Target, the TY-Chap N-terminal domain-containing protein from Actinomadura sp. WAC 06369 (possibly one domain of it): MIVLWWAGSEMEWEEFSDGLALELPDLAAGTYVVISEPGSAGEGRYIQFVQEQDKLTVEVVANCFLASDKRASVEGEQAIRAAGWSRRQGSEAGNWFSMLSWPAYSEDYQRLAEMVVVALCDGYGIEDVGTWRYKAWDESRGGRDVELTRLGLAAC
Starting design, a minibinder: NEDDEDEDEEFEFTEEELAEIAKKYKDDEEFRAKLIELAGKYAERSPRLDNGFNVFAKNIDEDKEIALEALRAFLKELLKAEKRAQ

The predicted pose of the binder on its target:
Amino acid sequence: MIVLWWAGSEMEWEEFSDGLALELPDLAAGTYVVISEPGSAGEGRYIQFVQEQDKLTVEVVANCFLASDKRASVEGEQAIRAAGWSRRQGSEAGNWFSMLSWPAYSEDYQRLAEMVVVALCDGYGIEDVGTWRYKAWDESRGGRDVELTRLGLAAC
Amino acid sequence: NEDDEDEDEEFEFTEEELAEIAKKYKDDEEFRAKLIELAGKYAERSPRLDNGFNVFAKNIDEDKEIALEALRAFLKELLKAEKRAQ
């Protein structure tokens, strides 16, 4: 089956970026957010945000945790690095990592959201994030689910 | 607060340890079933754990280097998750 076609769940990258930039500043300390590719349990690409008391950390899955058919190309990895993502010091075995000191200005969140878009779009060649889903929870409140209604994605 | 960099030192695995665990996964049905059960238990809230396990299992016979890298990540996340559940 060819799945290169528009299927009615399309979301523009600008809409995704705007939704992220609106939600990230309001995350309480202790909150985790995972945004992931559907239909491939444990094999899909994903982004994770962790809001700590003094920083928001974010990671994008790297090739070392992906099967060959999900990996970014060399050019894709170059795009991710050029956008400002880094791998852990002394190892190529970690995910792509970035951090934003908290609190931050709204333009900082916008820039971070744009970095995420570059990683997914240019890095991994993903054309439509609209079918991706999120899960968010607050570890400081017993793992209670968090709603991110402005993200524009379905919860899982 | 804690982050992944600090906990990496607590749950370190040598190449030999990873290879032994991978061999046991292949050879011991009971061990394999238990690992699958544990992976499923924590998959929902730990994408590293979930991806690490599935990439390991898919590549254990295809690409040992990829499989052992994924196993390392899976085991670190599993031990963190088990520690938190205690």
């Amino acid at each position: 089956m060819i799945v290169l076609w528009w299927a009615g769940s399309e979301m523009e990258w600008e809409e995704f970026s705007d939704g992220l930039a609106l939600e990230l500043p309001d995350l309480a300390a202790g909150t985790y957010v995972v945004i992931s590719e559907p239909g491939s349990a444990g094999e899909g690409r994903y982004i994770q945000f962790v809001q700590e008391q003094d920083k928001l950390t974010v990671e994008v899955v790297a090739n070392c945790f992906l099967a060959s058919d999900k990996r970014a190309s060399v050019e894709g990895e170059q795009a991710i690095r050029a956008a400002g993502w880094s791998r852990r010091q002394g190892s190529e075995a970690g995910n792509w990592f970035s951090m934003l000191s908290w609190p931050a200005y709204s333009e900082d969140y916008q820039r971070l959201a744009e970095m995420v878009v570059v990683a997914l779009c240019d890095g991994y060649g993903i054309e439509d994030v609209g079918t991706w889903r999120y899960k968010a929870w607050d570890e400081s409140r017993g793992g209670r689910d968090v709603e991110l209604t402005r993200l524009g994605l379905a919860a899982c | 607060n804690e982050d992944d960099e600090d906990e990496d030192e607590e749950f370190e695995f040598t190449e030999e340890e990873l290879a032994e665990i991978a061999k046991k996964y292949k050879d011991d049905e009971e061990f394999r079933a238990k690992l699958i059960e544990l992976a499923g238990k924590y998959a929902e809230r730990s994408p590293r754990l979930d991806n690490g396990f599935n990439v390991f299992a898919k590549n254990i016979d295809e690409d040992k280097e990829i499989a052992l890298e994924a196993l390392r990540a899976f085991l670190k996340e599993l031990l963190k998750a088990e520690k938190r559940a205690q």
Every structure and binding effect described here is computed, not measured, and could be wrong.

The first variant is R45S, in a loop of the binder; the reference it is compared with is the starting design, which only a predicted improvement replaces. The substitution is predicted to weaken binding. Arg45 packs against the target's Trp137, hydrogen-bonds to the backbone of its Gly143 and forms a salt bridge with its Asp145. The model gives no reliable placement for Ser45, but serine is short and uncharged, so it probably cannot replace that set of contacts. The reference is unchanged.

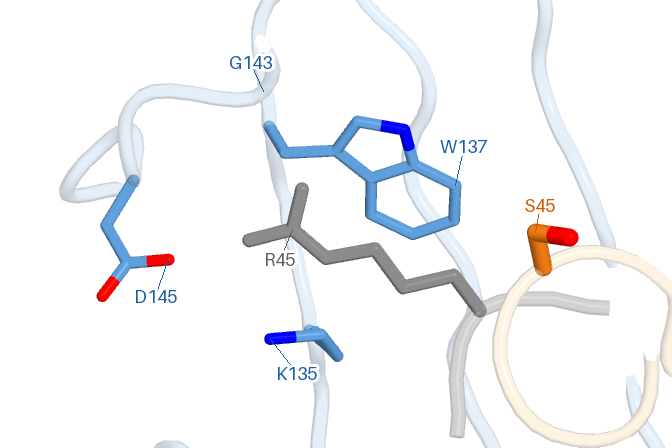
R45S, with the old side chain in gray, the new one in orange and the target's Lys135, Trp137, Gly143 and Asp145 in blue. In every panel, a dashed line is a polar contact in that particular model; the discussion ignores those that don't recur across predictions.

The next variant carries D4Q, in the loop near the binder's start. The substitution is predicted to be harmless, with binding about the same, and it is not carried forward. Asp4 makes a salt bridge with the target's Arg88, while Gln4 makes a hydrogen bond to the same residue. Keeping a polar partner for Arg88 may be enough here, even without the negative charge.

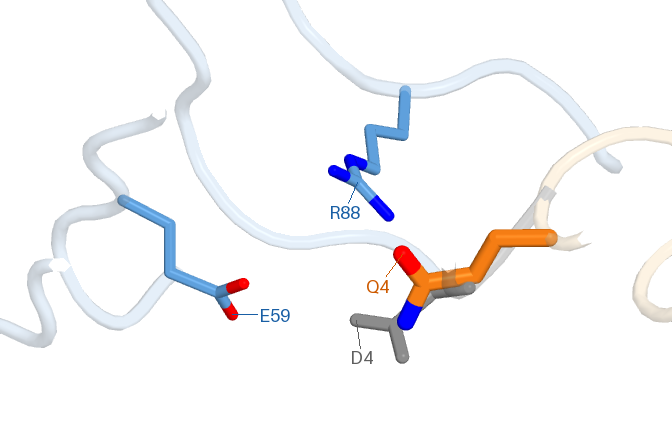
D4Q beside the target's Glu59 and Arg88.

R45Q returns to loop position 45 with a longer polar side chain than serine. The predicted effect is negative, and Arg45 stays. The arginine's contacts with the target's Trp137, Gly143 and Asp145 are again what is at stake, and the position of Gln45 is not modelled reliably. Glutamine is polar but neutral, so it cannot form the salt bridge with Asp145, which probably matters.

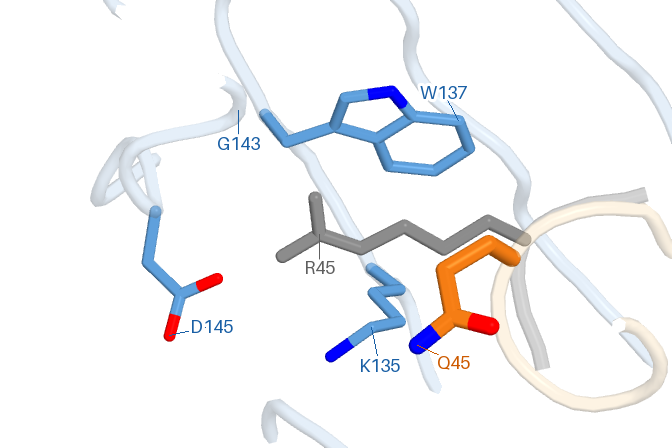
R45Q laid onto the earlier design's pose, with the target's Lys135, Trp137, Gly143 and Asp145.

Three substitutions come together in the next variant: E44D in the loop, P47W in helix 3 and A73M in helix 4. The modelled interaction gets much weaker, and none is kept. In the reference, Glu44 pairs with the target's Lys135, Pro47 packs on Val34 and Tyr46, and Ala73 rests on Phe65. None of the new side chains has a dependable position. Tryptophan and methionine are both much bigger than what they replace, so crowding is a possible cause, but the blame cannot be divided among the three.

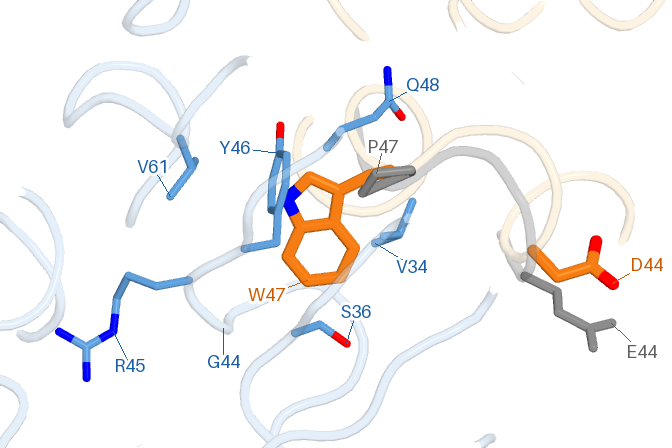
P47W and E44D laid onto the earlier pose, near the target's Val34, Tyr46, Gln48 and Val61.

E2D, P47N and V55Y are also tried as a set, the first in the N-terminal loop and the others in helix 3. Together they are predicted to be very harmful, and the reference stands. Glu2 has no lasting contact with the target, whereas Pro47 packs on the target's Val34 and Tyr46, and Val55 on its Phe65. The new contacts cannot be read with confidence. Polar asparagine in place of nonpolar proline may suit that patch poorly, though the variant does not separate it from the larger tyrosine.

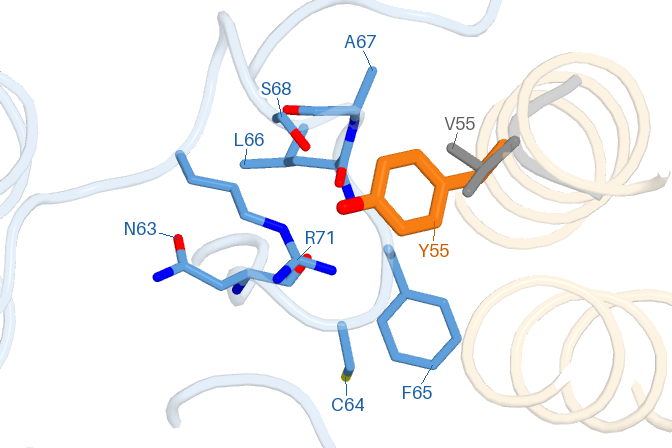
V55Y laid onto the earlier pose, near the target's Cys64, Phe65, Leu66 and Ala67.

The variant E2I changes the N-terminal loop alone, trading a charged side chain for a greasy one. It leaves predicted binding about the same, and Glu2 remains in the reference. Neither residue makes a lasting contact with the target, which fits the lack of effect.

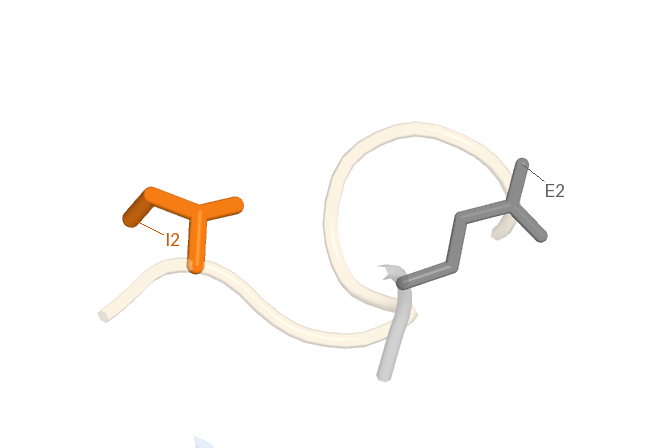
E2I, with the old binder laid onto the new pose and no target residue close enough to be drawn.

D3F in the N-terminal loop is combined with E69V and A73V in helix 4. This variant is predicted to weaken binding and is not adopted. Asp3 forms a salt bridge with the target's Lys55, Glu69 only grazes Cys64, and Ala73 packs on Phe65. The replacements have no trustworthy placement. Phenylalanine has no charge to offer Lys55, a plausible part of the loss, but the three effects remain tangled.

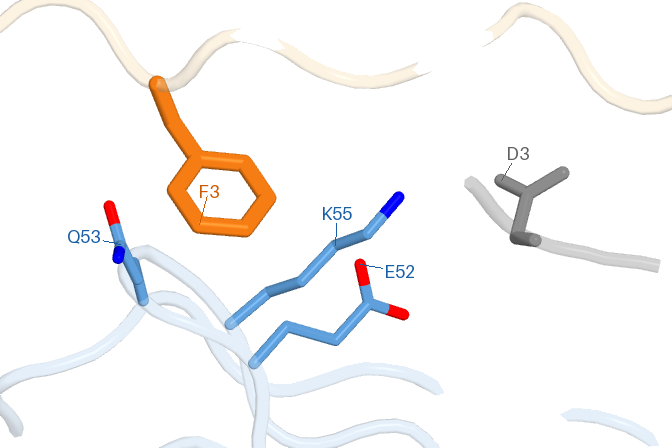
D3F laid onto the earlier pose, with the target's Glu52, Gln53 and Lys55.

A70L lengthens a small side chain in helix 4. It is predicted to strengthen binding by a large margin, and it becomes part of the reference. Ala70 has no steady contact with the target, while Leu70 packs on the target's Phe65. The larger nonpolar surface against an aromatic ring is the likely source of the gain. Elsewhere, the binder's Arg48 now also packs on Phe65, and Asn54 gains a hydrogen bond to the backbone of the target's Gly42.

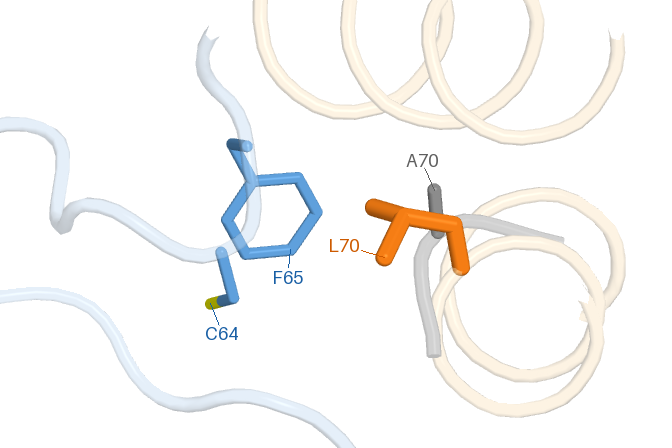
A70L beside the target's Cys64 and Phe65.

With Leu70 in place, A73P is tried one turn further along helix 4. The predicted effect is strongly negative, so Ala73 is retained. Pro73 still packs on the target's Phe65, as alanine does, but the binder shifts and Asn54 loses its hydrogen bond to the Gly42 backbone. Proline fits poorly within a helix, which may be why the pose moves.

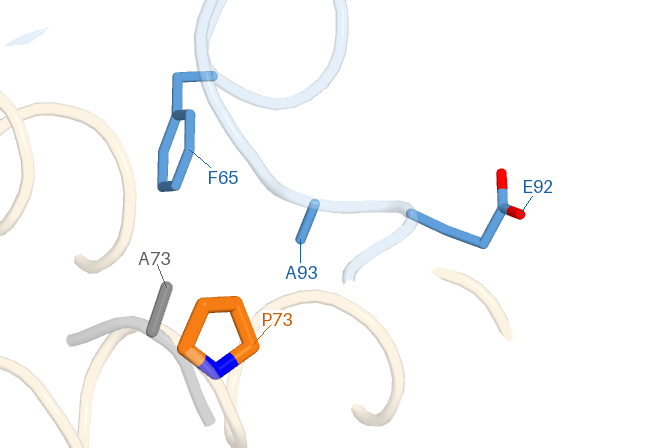
A73P with the target's Phe65, Glu92 and Ala93.

E2F places an aromatic residue in the N-terminal loop. On its own in this reference, it is predicted to be harmful and is not kept. Glu2 has no steady contact, and Phe2 only brushes the target's Glu52. Asn54 again loses its hydrogen bond to the backbone of Gly42, which may account for the loss, though the contacts do not show why a change at position 2 would cause it.

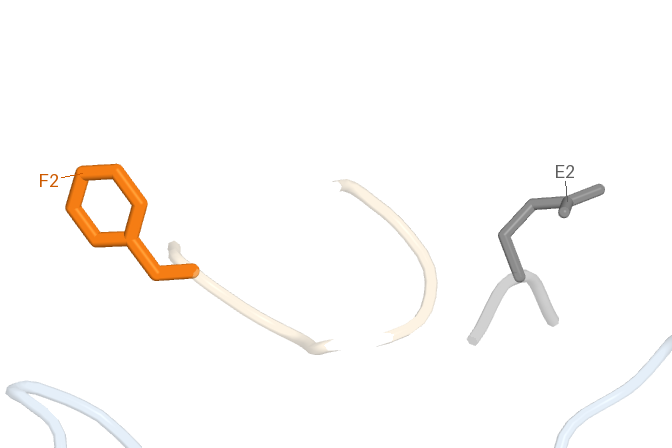
E2F, with the old binder laid onto the new pose and no target residue close enough to be drawn.

The next variant joins E2F to E44D in the loop and D50S in helix 3. The predicted effect is positive, and all three substitutions enter the reference. Phe2 still only brushes the target's Glu52. Asp44 keeps the packing on Lys135 that Glu44 had and adds a salt bridge, a natural match of opposite charges. Ser50 gives up Asp50's hydrogen bond to the Gly42 backbone and touches that glycine only lightly. Arg45 now packs on Lys135 too, despite their like charges. Since E2F alone is predicted to be harmful, the benefit depends on one or both of its companions, but which one is unresolved.

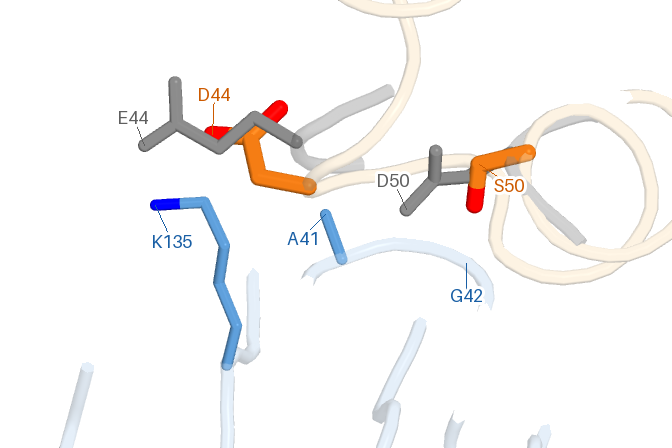
E44D and D50S with the target's Ala41, Gly42 and Lys135.

N54D swaps a neutral side chain in helix 3 for a negatively charged one of similar size. The modelled interaction becomes far weaker, and Asn54 stays. Asn54 packs on the target's Gly42 and hydrogen-bonds to its backbone; Asp54 keeps the packing, loses the hydrogen bond and sits near the target's Glu43. Repulsion between the two negative charges probably adds to the loss.

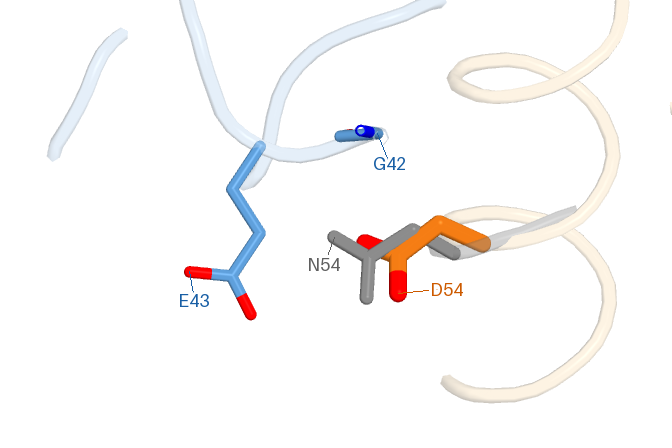
N54D with the target's Gly42 and Glu43.

G52A adds a single methyl group in helix 3. It is predicted to be helpful and is carried forward. Gly52 hardly reaches the target's Phe65, whereas Ala52 packs on it. A little more nonpolar surface against the ring is the likely reason.

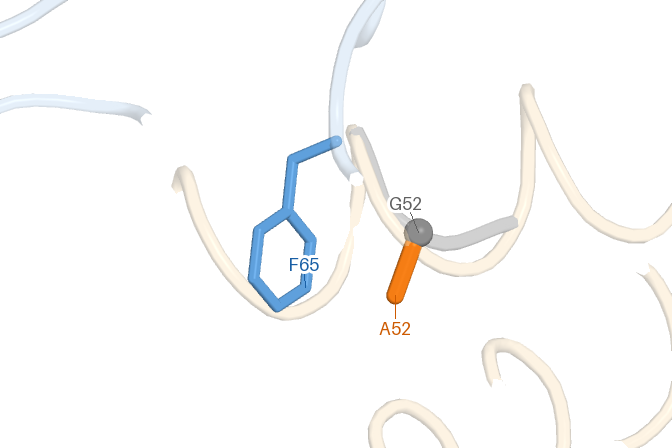
G52A beside the target's Phe65.

D44K reverses the charge at loop position 44. Binding is predicted to weaken greatly, and Asp44 is retained. Asp44 packs on the target's Lys135 and forms a salt bridge with it. The placement of Lys44 is uncertain, but a positive side chain cannot make that salt bridge and would probably be repelled by Lys135.

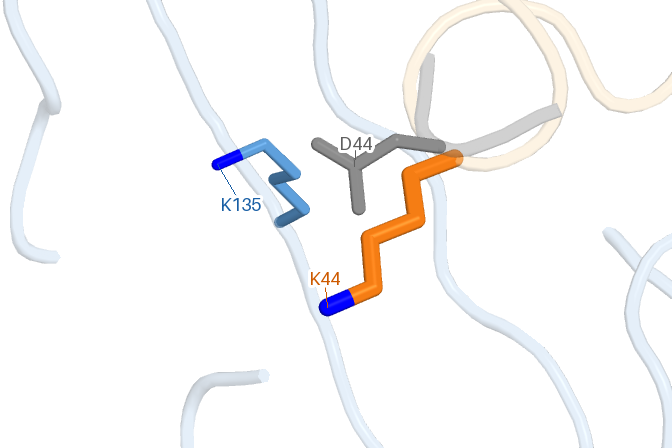
D44K beside the target's Lys135.

N54S and K58E in helix 3 are combined with A73V in helix 4. The set is predicted to be harmful, leaving the reference as it was. The binder takes a different pose: Ser54 loses Asn54's contacts with Gly42 and lightly touches the target's Arg88, Gly94 and Asn95, and Val73 no longer holds Ala73's place on Phe65. Glu58 does gain a salt bridge with Arg88, where Lys58 only grazed Glu43 and Ala67. That opposite-charge pair evidently does not make up for the rest, though the individual effects cannot be separated.

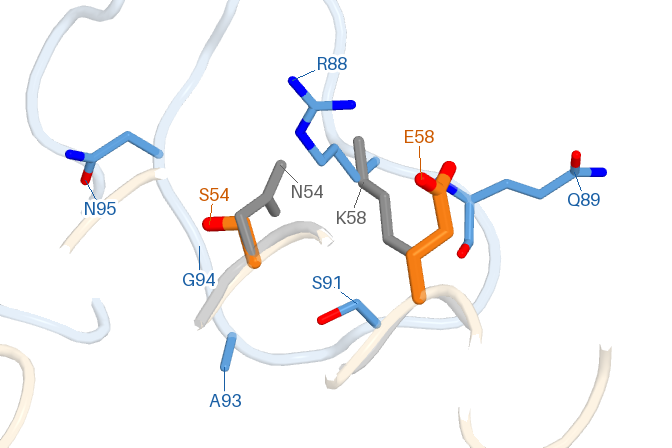
N54S and K58E, with the old binder laid onto the new pose, near the target's Arg88, Ala93, Gly94 and Asn95.

F2E restores the original glutamate in the N-terminal loop. The modelled interaction gets weaker, so Phe2 stays. Neither side chain has a steady contact with the target, and the binder's Asn51 even gains a hydrogen bond to the backbone of the target's Glu43. The contacts do not explain this result.

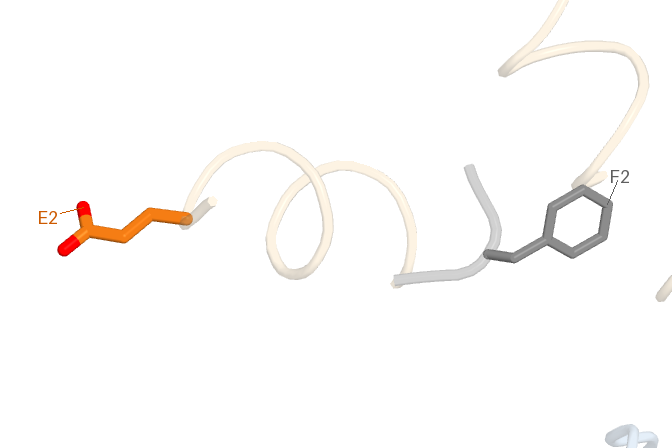
F2E, with the old binder laid onto the new pose and no target residue close enough to be drawn.

The overall best design is the last reference, carrying E2F, E44D, D50S, G52A and A70L, and it is predicted to bind far more strongly than the starting design: NFDDEDEDEEFEFTEEELAEIAKKYKDDEEFRAKLIELAGKYADRSPRLSNAFNVFAKNIDEDKEIALELLRAFLKELLKAEKRAQ

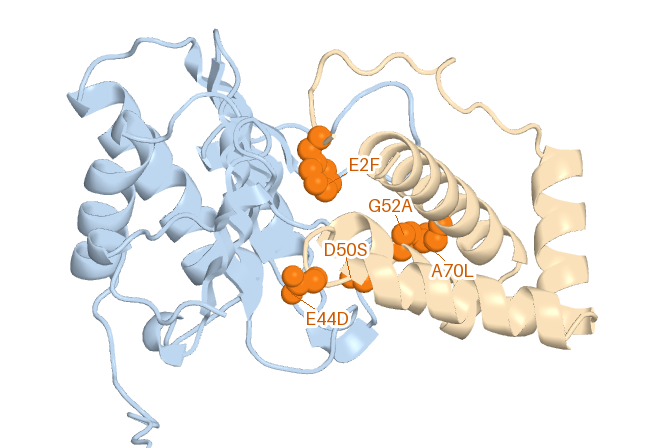
The whole final complex, with the target in pale blue, the binder in pale orange and the side chains that differ from the start as orange spheres.

The predictions favor a binder that covers the target's Phe65 with fitted nonpolar side chains. Leucine at position 70 and alanine at 52 each help on their own, and Val55 packs there too. Position 73 favors alanine: proline is predicted to be very harmful, while valine and methionine appear only in combinations that lose.

Beside this patch, the target's Lys135 calls for an acid at position 44. Aspartate is in the best design, though its advantage over glutamate is not isolated; lysine should be avoided. Position 45 needs arginine, which reaches Trp137, Gly143 and Asp145, and neither serine nor glutamine is predicted to replace it. Position 54 wants neutral asparagine for the Gly42 backbone, not aspartate near Glu43; serine was tested only alongside other changes.

Pro47, against Val34 and Tyr46, is best left alone, although tryptophan and asparagine were never tested there singly. Asn51, which was never varied, hydrogen-bonds to the backbones of Gly44 and Phe65 in the final model and is worth keeping. Position 4 tolerates glutamine in the starting design. Position 2 depends on its surroundings: phenylalanine is predicted to hurt before the changes at 44 and 50 and to help after the later changes, for reasons the contacts do not reveal.